Q: The target is a SpoIIAA-like protein from Flavobacteriaceae: MLDISNSTMVIEPLKVLDTEIGEIKIYDNLIIMEGKEDSLFSFRTGIFILLNLISQVGIRPVVYISNRVNNYSVDPNDYKYLEMIPNLKGIAVVSYSDWAKNAAKLEKRFYKKPFETFGSLDEAKEWASSLLE

The starting minibinder is: MSKEEVKEEILTKEELEEIEKVLKKRASQFPGEGRKIVSKQFKKMMKAIKKDNEKLKKKLKKLEQ

Co-folded model of the target and the binder:
């Protein structure tokens, strides 16, 4: 069984986007976002970040990991846009408190493609590897 | 949201045109039979973006009354 440490995953990202709502690290098959404390994922900001990600990734299969080390707001309505990206194979949310994990479980109901919550980044990466094999 | 915040969220006509251009270019890069499916999905995305943008314009008008 291949794991992420033995697979096509690289240690360094291909690109790092420093956005007003957080840092996004783009790898061959992963996108890892860490939102800034108290940032708001607004309509305008979200659309332009989405376009940038679409441009950077092209047609590569990817899994998106939301590494929620800080508190920030996510509008579940935005998941409808992500569902329309065919090479986005899944969304993983990493949460570090019980209330954050429960909030992420509610978000899952707004996303029709693979979506899971985890307590650690390593678990999320393992799940992502299983979707990409 | 305040009136000023709503104003800043609204996408301009030029920005909507740029968004559509990017989506069309990305759709054309998908291979073979998948291209039509992707193109349809991105057209739905563009319609959804325009609809949400119109909701913001309506919200602004109410705040200005």
């Amino acid at each position: 069984m291949l794991d992420i440490s033995n697979s096509t995953m690289v240690i360094e990202p291909l690109k790092v986007l420093d956005t007003e709502i957080g840092e996004i690290k783009i790898y061959d098959n992963l996108i890892i976002m860490e939102g800034k404390e108290d940032s708001l994922f607004s309509f305008r900001t979200g659309i332009f970040i989405l376009l940038n990600l679409i441009s950077q990734v092209g047609i590569r299969p990817v899994v998106y990991i939301s590494n929620r080390v800080n508190n920030y707001s996510v509008d579940p309505n935005d998941y409808k846009y992500l569902e329309m990206i065919p090479n986005l194979k899944g969304i993983a949310v990493v949460s570090y408190s019980d209330w954050a994990k429960n909030a992420a479980k509610l978000e899952k109901r707004f996303y029709k493609k693979p979506f899971e919550t985890f307590g650690s980044l390593d678990e999320a990466k393992e799940w992502a590897s299983s979707l990409l094999e | 949201m305040s009136k000023e915040e709503v104003k800043e969220e609204i996408l301009t006509k030029e920005e909507l045109e740029e968004i559509e251009k990017v989506l069309k270019k990305r759709a054309s890069q998908f291979p073979g039979e998948g291209r039509k499916i992707v193109s349809k999905q991105f057209k739905k995305m563009m319609k959804a973006i325009k609809k949400d943008n119109e909701k913001l314009k309506k919200k602004l008008k109410k705040l200005e009354q």

A: All structures and outcomes here are computed predictions, with no experimental check.

Q: Would Q41S/A48E count as an affinity-maturing step?

A: Yes, predicted affinity improves, and this becomes the incumbent. On binder helix 3, Ala48 only grazes the target's Tyr81, whereas Glu48 hydrogen-bonds to it through the backbone, packs against Met84 and forms a salt bridge with Lys80. The binder's Ser41 settles against the target's Pro86, where Gln41 made little contact. Fuller coverage of this patch may help, though neither change is isolated.

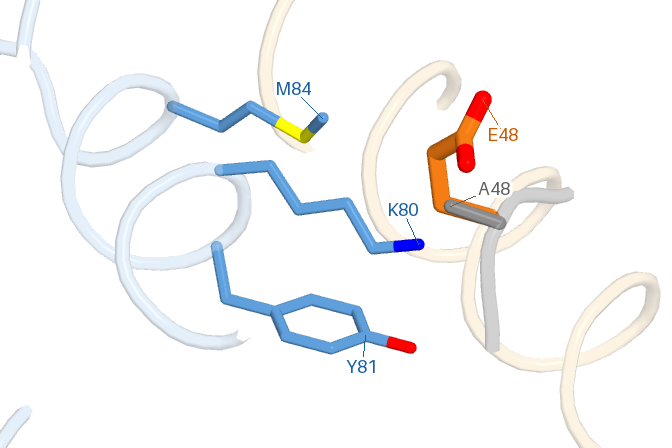
A48E beside target Lys80, Tyr81 and Met84, with the old side chain gray, the new one orange and target residues blue. Dashes in these pictures mark polar contacts in a single prediction; some don't hold up in repeat predictions, and the text doesn't count them.

Q: Would you keep K44N/M45L or drop it?

A: Either way; predicted binding hardly shifts, so the incumbent stays. On helix 3, Asn44 loses most of Lys44's contact with the target's Met84. Leu45 holds the target's Tyr81 and Met84 but misses Leu50 and Ile54, which the longer methionine reaches. A shorter hydrophobic side chain seems sufficient.

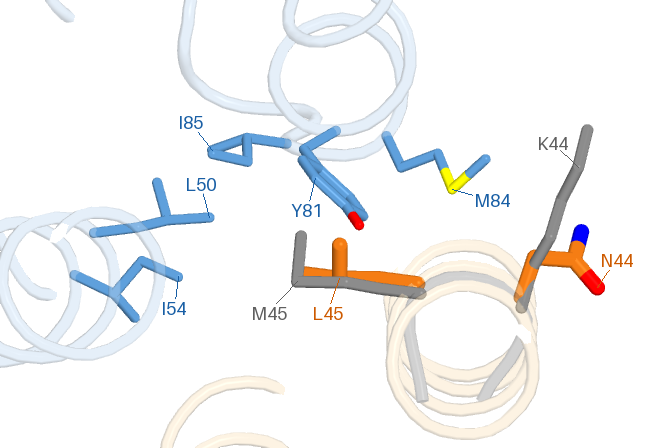
K44N and M45L near target Leu50, Ile54, Tyr81 and Met84.

Q: In which direction does E9N/L11K shift affinity?

A: Sharply downward, by prediction. Asn9, on helix 1, keeps Glu9's hydrogen bond to the target's Ser42 but loses those to the backbone of Phe43 and Arg44. In the following loop, Lys11 bonds to that arginine's backbone but gives up Leu11's packing on target Phe43 and Phe48. A charged side chain probably suits those rings poorly.

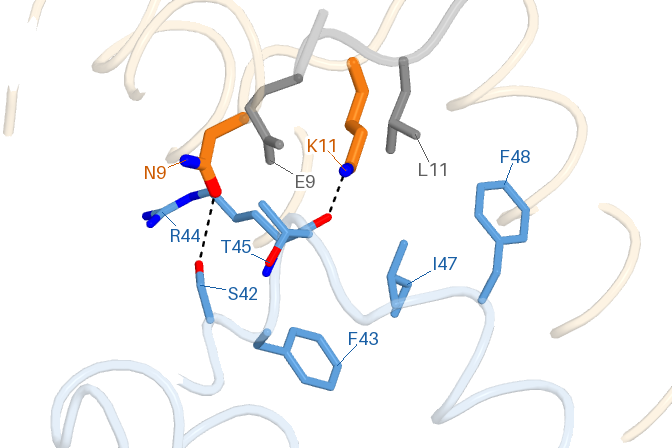
E9N and L11K near target Ser42, Phe43, Arg44 and Phe48.

Q: Which binds more strongly, E15S/V38I or the incumbent?

A: The incumbent, by a wide predicted margin. Glu15, on helix 2, pairs with the target's Arg44 and lies against Phe48; the short, neutral serine scarcely reaches either. On helix 3, Ile38 meets the target's Pro86 as valine does, making position 15 the likelier cause.

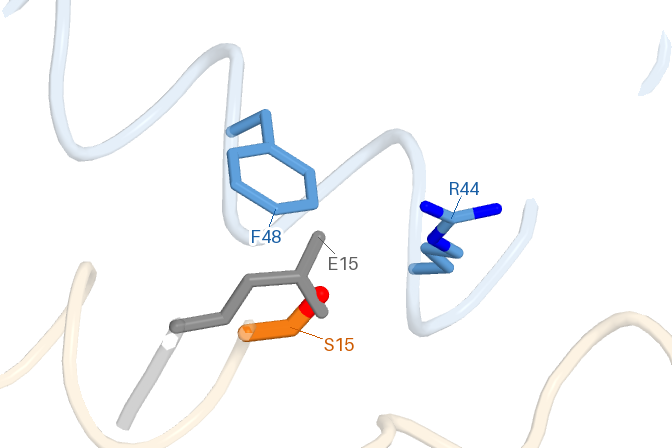
E15S beside target Arg44 and Phe48.

Q: Does R26E/F30W mature affinity?

A: Yes, predicted affinity rises, and it becomes the incumbent. On helix 2, Glu26 keeps Arg26's packing on the target's Ile54 and Ser55, leaves Gly58, and hydrogen-bonds to Ser55 itself instead of its backbone. In the next loop, Trp30 covers the target's Ile59 and Asn87, as phenylalanine does. A carboxylate suits a serine hydroxyl, but the two changes' contributions cannot be separated.

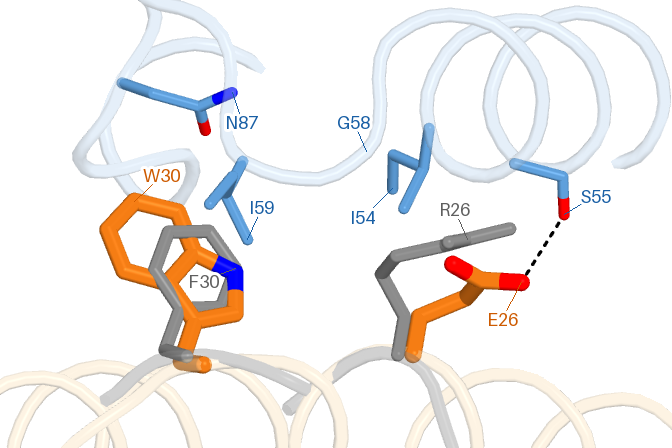
R26E and F30W near target Ile54, Ser55, Ile59 and Asn87.

Q: Keep or drop E26D/Q29L?

A: Either way; modelled binding is about level, and the incumbent stays. Asp26 preserves the packing on target Ile54 and Ser55 and the hydrogen bond to the latter, so either acid seems to serve. Position 29, also on helix 2, only skims the target's Ile59 as glutamine or leucine.

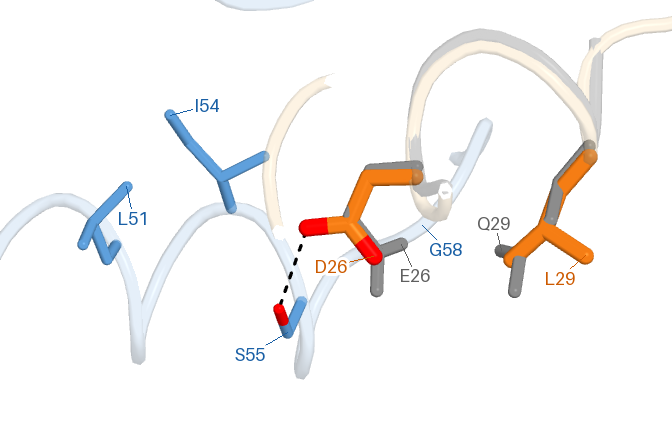
E26D and Q29L near target Ile54 and Ser55.

Q: Which way does E15W/E48Y move affinity?

A: Downward, in the prediction. Trp15 still lies against the target's Phe48, and Tyr48 against Tyr81 and Met84, but the glutamates' salt bridges to target Arg44 and Lys80 disappear. The binder's Leu11 also leaves target Phe48. Aromatic bulk apparently fails to compensate.

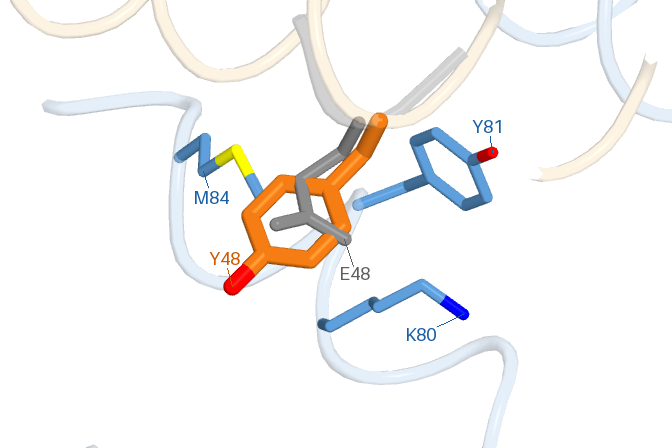
E48Y beside target Lys80, Tyr81 and Met84.

Q: How does E8D/L11D rank against the incumbent?

A: The incumbent is predicted to bind far more strongly. Position 8, on helix 1, goes from brushing the target's Arg44 to no stable contact. Asp11 gains a salt bridge with that arginine but abandons target Phe43 and Phe48, and the binder's Glu9 and Ile10 lose their backbone-mediated bonds. Leu11's hydrophobic packing may be what holds this stretch in place.

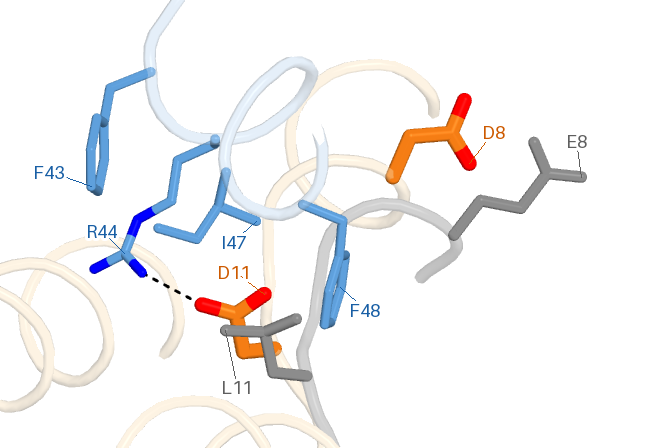
E8D and L11D near target Phe43, Arg44 and Phe48.

Q: Is F42I/K44Y affinity-maturing?

A: No, predicted affinity erodes badly. In the incumbent, these helix 3 residues rest on the target, Phe42 on Ile54 and Lys44 on Met84. The variant has no reliably modelled position, so contacts cannot explain the loss. Asparagine's tolerance at 44 casts some suspicion on position 42, though tyrosine is much bulkier.

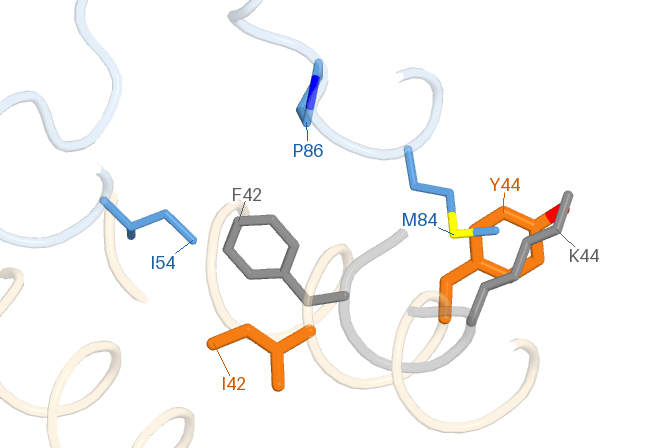
F42I and K44Y near target Ile54, Met84 and Pro86.

Q: Would you keep E9R/L11Q?

A: Drop it; predicted binding suffers heavily. Arg9 pairs with the target's Asp75, forfeiting Glu9's hydrogen bonds to Ser42, Phe43 and Arg44. Backbone amides there can donate to a carboxylate, which arginine cannot imitate. Gln11 retains target Phe43 but loses Phe48, so either change could be responsible.

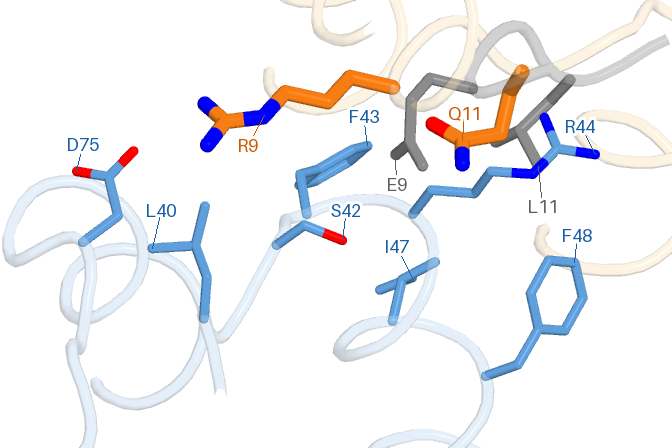
E9R and L11Q near target Ser42, Phe43, Arg44, Phe48 and Asp75.

Q: In which direction does E48H/D52E shift affinity?

A: Neither; it is likely unchanged, and the incumbent stays. His48 still packs on the target's Tyr81 and Met84, and Glu52, a turn further along helix 3, on Phe43. Both positions lose their salt bridges to target Lys80 and hydrogen bonds to Tyr81, suggesting those polar links are dispensable.

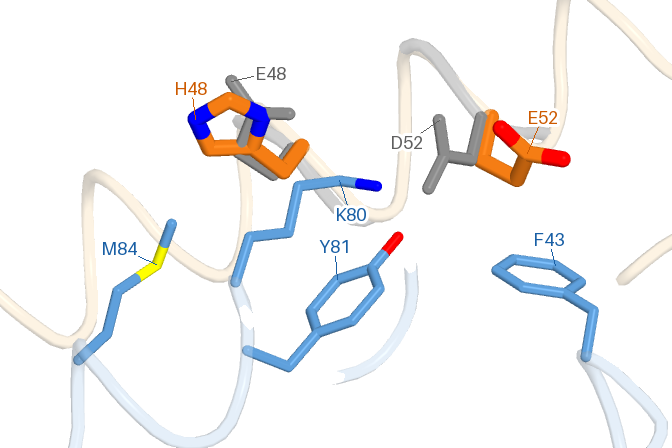
E48H and D52E near target Phe43, Lys80, Tyr81 and Met84.

Q: Which is stronger, W30F/D52V or the incumbent?

A: They look equivalent in the prediction, so neither change carries forward. Phe30 covers the target's Ile59 and Asn87 just as tryptophan does. Val52 keeps target Phe43 while shedding Asp52's bonds to Lys80 and Tyr81, again suggesting that packing is enough there.

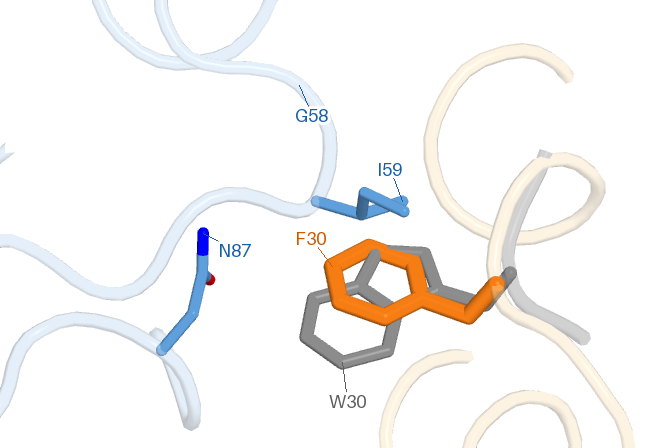
W30F beside target Gly58, Ile59 and Asn87.

Q: Would I49D/D52I mature affinity?

A: No, predicted affinity falls steeply, and the binder cannot be placed with confidence. The incumbent's Ile49, on helix 3, sits against the target's Ile47 and Tyr81, an unwelcoming place for a charge. Since position 52 tolerates valine, Asp49 is the likelier cause, though that remains an inference.

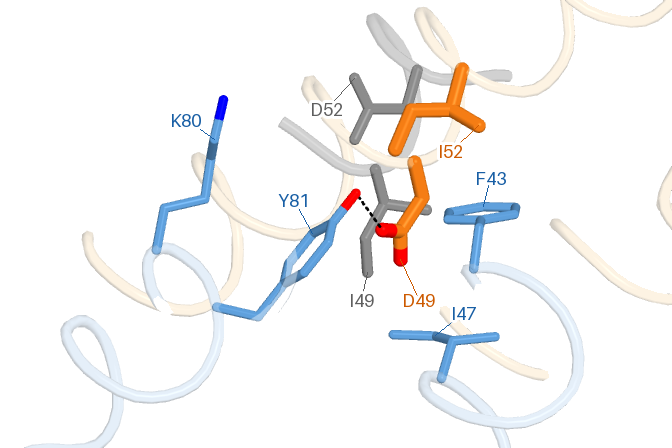
I49D and D52I near target Phe43, Ile47, Lys80 and Tyr81.

Q: Keep or drop E15R/L23A?

A: Drop it; modelled binding is much weaker. Arg15 stays on the target's Phe48 but replaces the salt bridge to Arg44 with a like charge, and the binder's Glu9 loses its hydrogen bonds. Further along helix 2, Ala23 hardly reaches the target's Leu51, which Leu23 packs against. Repulsion and lost packing may both contribute.

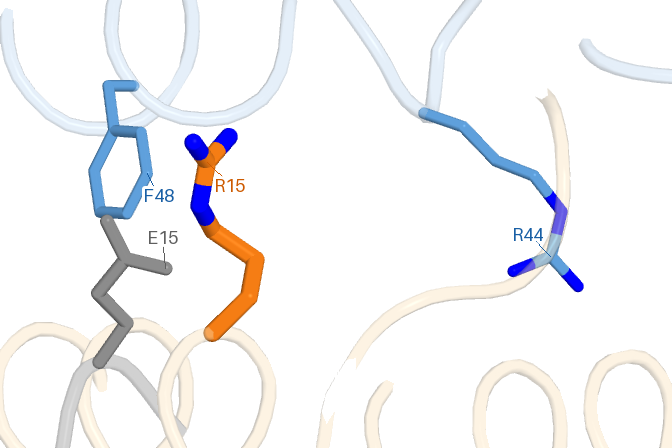
E15R beside target Arg44 and Phe48.

Q: Which way does P31M/N53M move affinity?

A: Downward; it likely drops. Loop residue Pro31 grazes the target's Ile59, while Met31 makes no lasting contact. On helix 3, Met53 meets target Phe43 as asparagine does, and elsewhere the binder's Ile19 leaves target Ile47. These contacts explain little, though losing proline might loosen the loop.

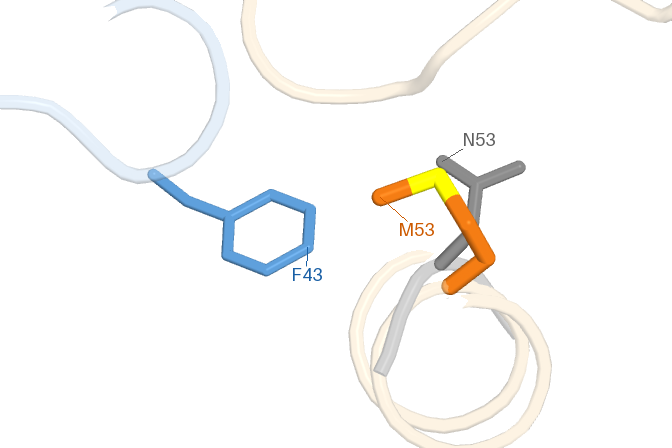
N53M beside target Phe43.

Q: How does E15Q/I19E rank against the incumbent?

A: The incumbent is predicted to be far stronger, and the variant finds no dependable binding position. Gln15 lacks the charge that pairs Glu15 with the target's Arg44. Glu19 puts a charge on helix 2 where isoleucine nestles against target Ile47, Phe48 and Leu51. Either could plausibly unseat the helix.

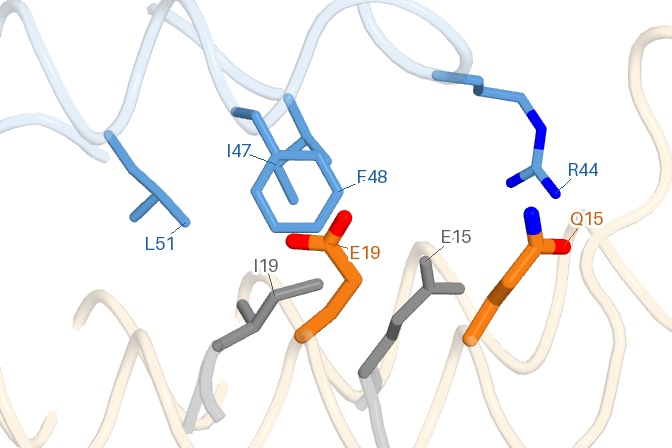
E15Q and I19E near target Arg44, Ile47, Phe48 and Leu51.

Q: Which design is best overall?

A: The one carrying R26E/F30W/Q41S/A48E, predicted to bind far better than the start, with a confidently modelled interface: MSKEEVKEEILTKEELEEIEKVLKKEASQWPGEGRKIVSKSFKKMMKEIKKDNEKLKKKLKKLEQ

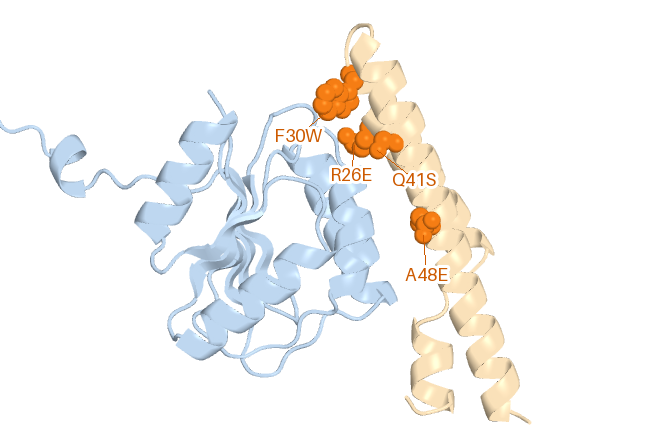
The final complex, with the target pale blue, the binder pale orange and side chains that differ from the start as orange spheres.

Q: What does this target want from a binder?

A: The predictions favor hydrophobic side chains over the target's nonpolar face: binder Leu11 on Phe43 and Phe48, Ile19 and Leu23 around Leu51, Phe42 on Ile54, methionine or leucine at 45 on Tyr81 and Met84, and Ile49 on Ile47 and Tyr81. They also favor binder Glu9 bonding to the target's Ser42–Arg44 stretch and Glu15 pairing with Arg44.

At the margins, they favor an acid at binder position 26, an aromatic ring at 30, and Ser41 together with a residue at 48 long enough to reach the target's Tyr81. Salt bridges to target Lys80 appear optional. They disfavor polar or charged residues at binder positions 11, 19 and 49, and loss of the acid at 9 or 15. Because changes come in pairs, each single-position preference is an inference.